Biochemist: The target is a cupin type-2 domain-containing protein from Poribacteria bacterium.

Target sequence: MTFGTVYINPGQANPRHMHPNCEEIIYILSGRCDHQLGDEWHALEAGMMLRIPRGVDHCARNTGWDAVRMIIAYSAPDRETIFYDD

Starting minibinder: MHMIEIIVSEKEADKLLERMKRRGLPDLVASINPVFPDGKAEIEFFLGSRRFFRRVKKFIREEGVKIEKIRDNN

Predicted complex (target, then binder):
Amino acid sequence: MTFGTVYINPGQANPRHMHPNCEEIIYILSGRCDHQLGDEWHALEAGMMLRIPRGVDHCARNTGWDAVRMIIAYSAPDRETIFYDD
Amino acid sequence: MHMIEIIVSEKEADKLLERMKRRGLPDLVASINPVFPDGKAEIEFFLGSRRFFRRVKKFIREEGVKIEKIRDNN
């Protein structure tokens, strides 16, 4: 199990990626974002959570005025990350 | 994609990020993950442009922090 945080400034996004060996749960501590989950987009704000199944591509885009902070839990201690490089 | 990875103590991670914020460093995306067993955190910085990448890299080196990995491709 891995536990961490993510910090995204306004107007920014992390790269689209997936984790082939684990699922992920995110919890929004502050700010708001549009979070990709496969073909879907979810508007998230502080207090909301999202489960990302293993192998599903995802990224978070900060659509707000303040930094987005989130807590991340991965179901594996050795998470692998595959980026979609175009 | 422009990425920098560092490993610092959790306490140093908070101080480093606060210093970056006070200096108005450009658009920052960071992932912070604990590295067991020694209480350190892995920080991955994802930077949207080469200009921002260079500024963050310079700042990290000026703080005396070892850079563990760099990925610098477009």

Structural biologist: All structures and binding effects here are computed estimates that experiments would have to confirm.

Biochemist: In the first trial, what would you expect L28F+P34F to do to binding strength?

Structural biologist: Probably strengthen it greatly, so this becomes the current lead. In the binder's second strand, Phe28 loses the backbone hydrogen bond that Leu28 makes to target Asn9. In the following loop, Pro34 only leans against target Phe3, whereas Phe34 pairs backbones with it. Proline has no amide hydrogen to donate, so replacing it may extend the strand pairing, though either mutation could contribute.

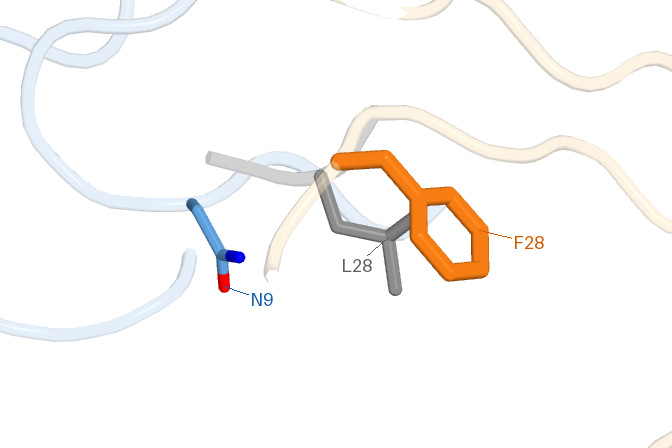
L28F near target Asn9, with the old side chain gray, the new one orange and target residues blue. Here and below, any dashes link polar atoms that lie close in one sampled model; the text goes by what most predictions agree on, which may be fewer bonds.

Biochemist: Is M1F+K21N+F45I predicted to bind more weakly than the current lead, or more strongly?

Structural biologist: Probably neither, so the lead stays. At the binder's N-terminus, Phe1 covers target Pro15 and Phe83 as Met1 does, suggesting that either hydrophobic side chain serves. Asn21, in the first helix, only grazes the target, and position 45 has no steady contact before or after.

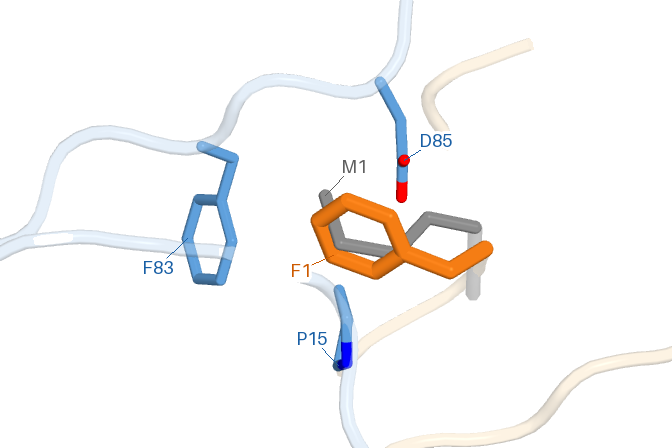
M1F beside target Pro15, Phe83 and Asp85.

Biochemist: Might K21N+P26N+V29A be expected to bind more poorly?

Structural biologist: No, it is predicted to bind far better, and it becomes the lead. Unlike Lys21, Asn21 hydrogen-bonds to target Tyr7 and Asn9. Loop residue Asn26 adds a backbone bond to Asn9 that Pro26 lacks. Ala29 keeps Val29's contact with target Ile8 but gives up Ala13 and Asn14. Binder Leu17 now meets Tyr7, and Phe28 pairs with Asn9. Since K21N makes no such bonds in the previous trial, its new partners may let the helix settle closer.

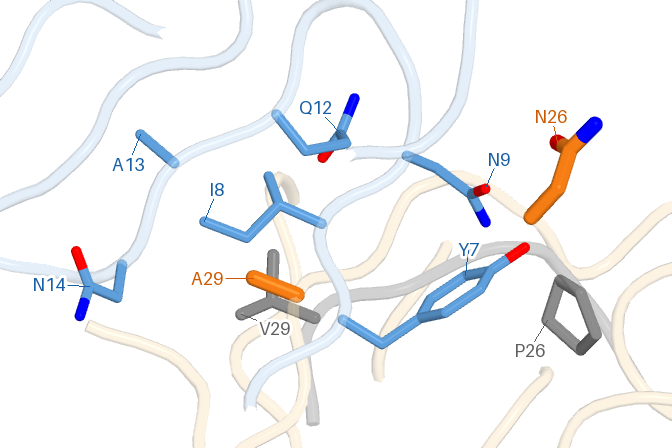
V29A and P26N near target Tyr7, Ile8, Asn9, Gln12, Ala13 and Asn14.

Biochemist: Say what D27R+N33I does to the interaction.

Structural biologist: It is predicted to loosen it greatly and is dropped. In the binder's loop, Arg27 loses Asp27's contact with target Gln12. Strand residue 33, previously only skimming the target, pairs backbones with target Thr5, and the pose shifts. The helix contacts, from Leu17 to Tyr7 and from Asn21 to Tyr7 and Asn9, disappear, which probably outweighs the new pairing.

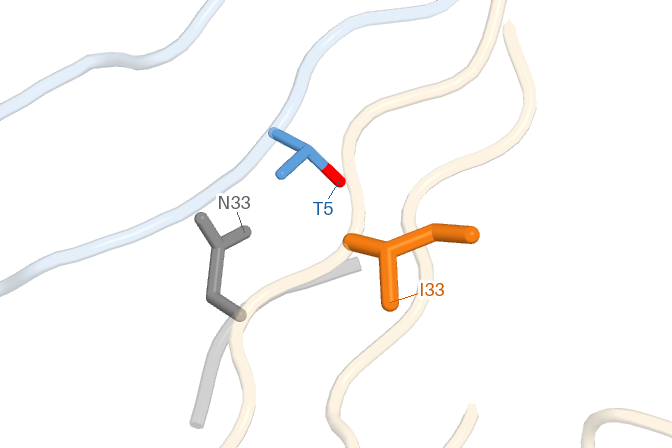
N33I near target Thr5, with the old binder laid onto the new pose.

Biochemist: Does N21K+A29V+F34P make the association less stable?

Structural biologist: Yes, much less stable by prediction, so we keep the lead. Restoring these starting residues removes Asn21's hydrogen bonds and Phe34's pairing with target Phe3. Val29 reaches beyond target Ile8 to Gln12, Ala13 and Asn14, but the extra contact evidently does not compensate.

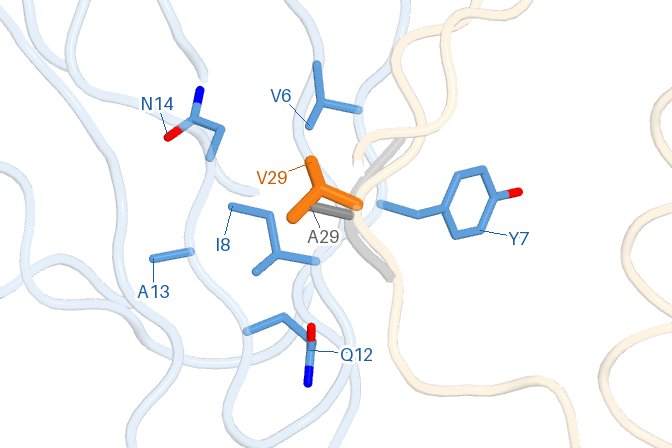
A29V among target Val6, Tyr7, Ile8, Gln12, Ala13 and Asn14.

Biochemist: What would you expect from E42Y+N74D?

Structural biologist: Probably no change in binding, and the lead stands. In the binder's third strand, Tyr42 gives up Glu42's salt bridge to target Arg79, perhaps tolerably because binder Glu44 also bridges that arginine. The binder's last residue makes no steady contact either way.

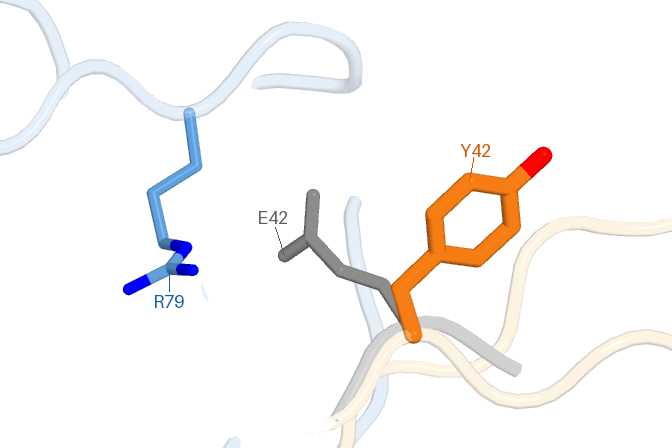
E42Y near target Arg79.

Biochemist: With F28Y+I32M, is the predicted binding weaker or stronger?

Structural biologist: Weaker, most likely, so it is set aside. Tyr28 still lies against target Tyr7, but Met32 trades Ile32's backbone pairing with target Thr5 for contact with Val6. The pose shifts and the helix contacts go. The added hydroxyl or the loss of a strand-favoring branched residue could be responsible.

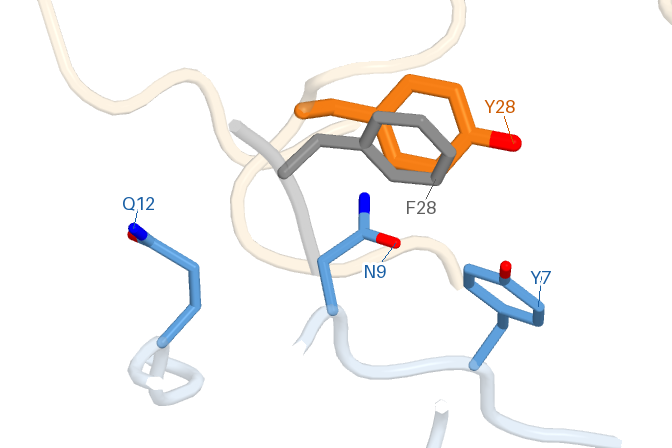
F28Y near target Tyr7, Asn9 and Gln12.

Biochemist: Might A30F+R71I be expected to bind more poorly?

Structural biologist: Yes, far poorer binding is expected, and the lead stays. Phe30 keeps Ala30's backbone bond to target Tyr7 and adds side-chain contact, but the helix contacts vanish, possibly because the ring crowds them out. In the binder's fourth strand, Ile71 touches target Phe83 just as Arg71 does.

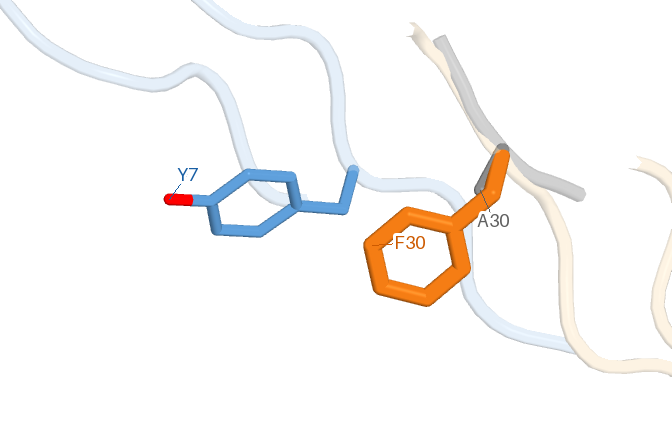
A30F beside target Tyr7.

Biochemist: Say what F28L+E44D does to the interaction.

Structural biologist: It is expected to loosen it considerably, so it is not kept. Leu28 loses Phe28's firm contact with target Tyr7 and its pairing with Asn9, and the helix contacts go too. The shorter Asp44 still bridges target Arg79, so I suspect the missing ring.

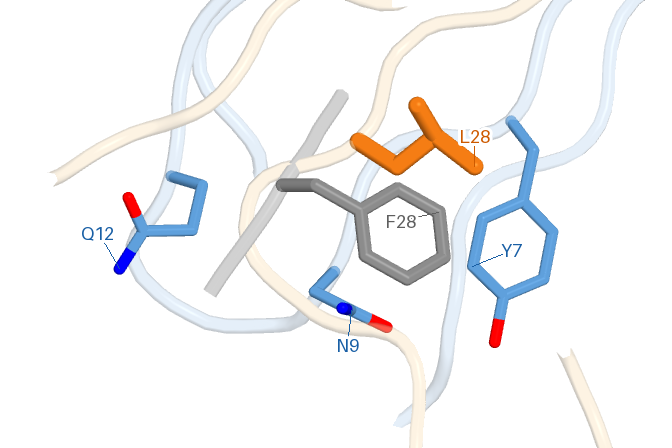
F28L near target Tyr7, Asn9 and Gln12.

Biochemist: Does D14E+S31E make the association less stable?

Structural biologist: No, it is predicted to become more stable, and this is the new lead. Ser31, midway along the pairing strand, hardly reaches the target. Glu31 lies against target Val6 and Ile72, hydrogen-bonds to Tyr74 and forms a salt bridge with Arg79. Its methylenes suit the hydrophobic residues and its carboxylate the polar groups. Helix position 14 has no steady contact either way, so Glu31 is the likelier cause.

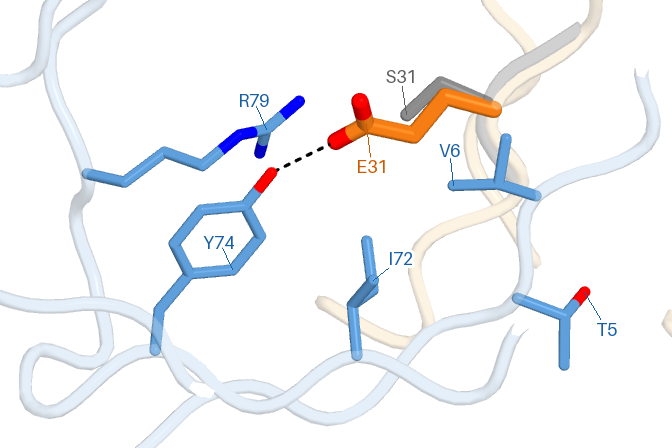
S31E among target Thr5, Val6, Ile72, Tyr74 and Arg79.

Biochemist: What would you expect D27S+R71Q to do to binding?

Structural biologist: Probably nothing, so the lead is unchanged. Ser27 retains little of Asp27's contact with target Gln12. Gln71 loses Arg71's contact with target Phe83 and the salt bridge it now makes to Asp86. These contacts appear dispensable.

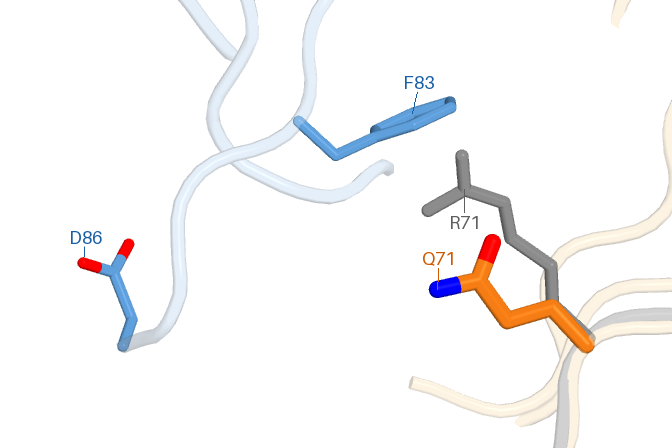
R71Q near target Phe83 and Asp86.

Biochemist: Would A29S+E31R+R71S be expected to bind more weakly or more strongly?

Structural biologist: More weakly, most likely, and it is discarded. Ser29 keeps the contact with target Ile8 and adds a hydrogen bond to Ala13's backbone. Arg31 bonds to target His17, but loses the Tyr74 bond and puts positive charge beside Arg79. Ser71 loses its contacts, as Gln71 does without penalty, so repulsion at 31 is a plausible explanation.

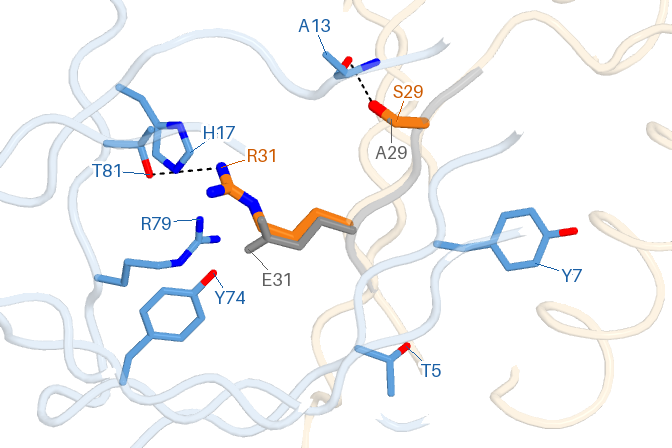
E31R and A29S near target Thr5, Tyr7, Ala13, His17, Tyr74, Arg79 and Thr81.

Biochemist: Might F28L+A29V be predicted to bind more poorly?

Structural biologist: Yes, much poorer binding is expected, so the lead holds. Leu28 preserves Phe28's contacts this time, and Val29 again touches more of the target than Ala29. Yet binder Leu17 leaves target Tyr7, and Asn21 loses target Asn9. A ring at 28 beside a small residue at 29 may position the helix better.

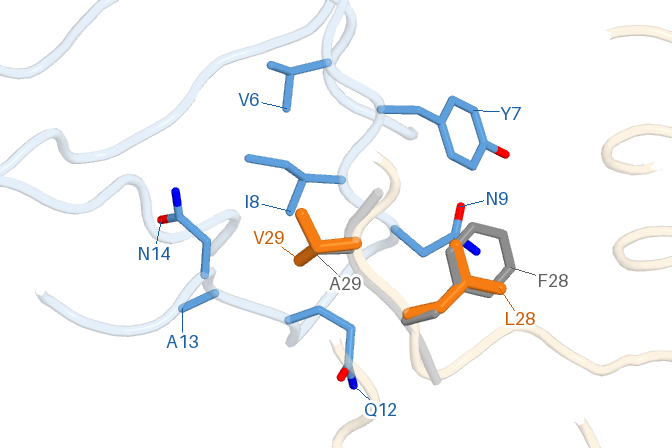
A29V and F28L near target Val6, Tyr7, Ile8, Asn9, Gln12, Ala13 and Asn14.

Biochemist: Say what M1R+E31I does to the interaction.

Structural biologist: It is predicted to loosen it sharply and is dropped. Arg1 keeps Met1's contact with target Pro15 but loses Phe83. Ile31 only brushes the target and cannot replace Glu31's bonds to Tyr74 and Arg79. Both losses may matter.

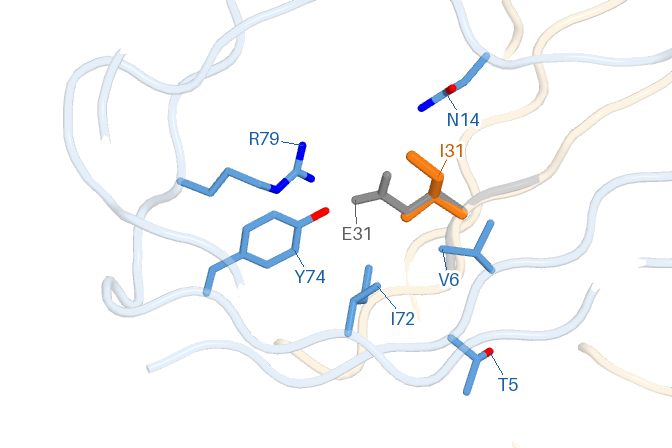
E31I among target Thr5, Val6, Asn14, Ile72, Tyr74 and Arg79.

Biochemist: Does N26T+D27E+N33Q make the association less stable?

Structural biologist: No, predicted stability is about the same, and the lead stays. Thr26 preserves the backbone bond to target Asn9, and Glu27 the contact with Gln12. Gln33 exchanges target Thr2 for Tyr74 while staying against Arg79. These positions seem to accept similar polar residues.

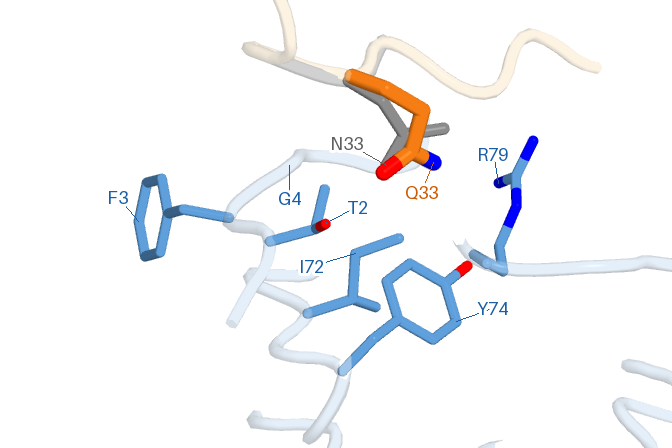
N33Q near target Thr2, Phe3, Gly4, Ile72, Tyr74 and Arg79.

Biochemist: What would you expect from F28V+E42K+G48K?

Structural biologist: Much weaker binding is predicted, so it is not carried forward. Val28 keeps Phe28's contacts, but Asn21's hydrogen bonds disappear. Lys42 replaces a salt bridge with like charge near target Arg79. Loop residue Lys48 gains a bond to target Gly11's backbone and firmer contact with Gln12 than Gly48 has, apparently too little to compensate.

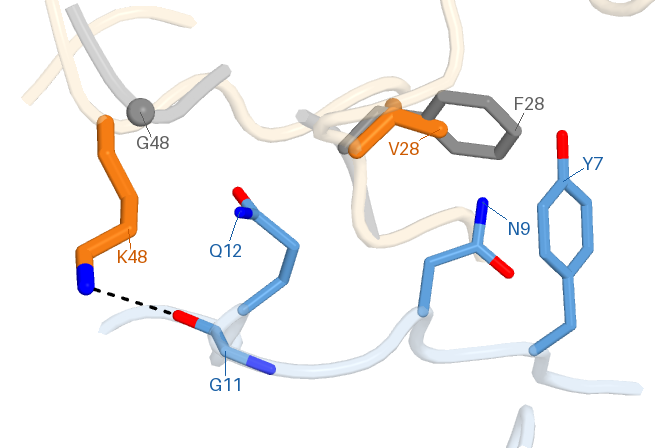
F28V and G48K near target Tyr7, Asn9, Gly11 and Gln12.

Biochemist: Which design is best overall?

Structural biologist: The lead from the tenth trial, carrying D14E+K21N+P26N+L28F+V29A+S31E+P34F. It has a confidently modelled interface and is predicted to bind far better than the start.

Final sequence: MHMIEIIVSEKEAEKLLERMNRRGLNDFAAEINFVFPDGKAEIEFFLGSRRFFRRVKKFIREEGVKIEKIRDNN

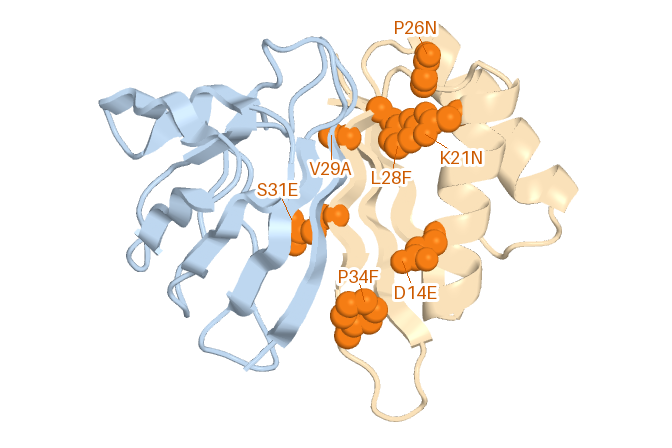
The final complex, with the target pale blue, the binder pale orange and side chains that differ from the start as orange spheres.

Biochemist: What does this target want from a binder?

Structural biologist: The predictions favor a strand whose residues 28, 30, 32 and 34 pair backbones with target Asn9, Tyr7, Thr5 and Phe3. They favor phenylalanine at 28, small residues at 29 and 30, isoleucine at 32, and no proline at 26 or 34. That arrangement appears to let binder Leu17 and Asn21 engage target Tyr7, with Asn21 also bonding to Asn9.

They also favor glutamate at 31 for target Tyr74 and Arg79, an acid at 44 for the same arginine, and hydrophobic residues at 1 and 46 against target Pro15 and Phe83. Binder positions 27, 42 and 71 look more forgiving, although most of these preferences are inferred from combined mutations. The predictions argue against positive charge near Arg79, and against gaining local contacts at the expense of the helix's hold on Tyr7 and Asn9.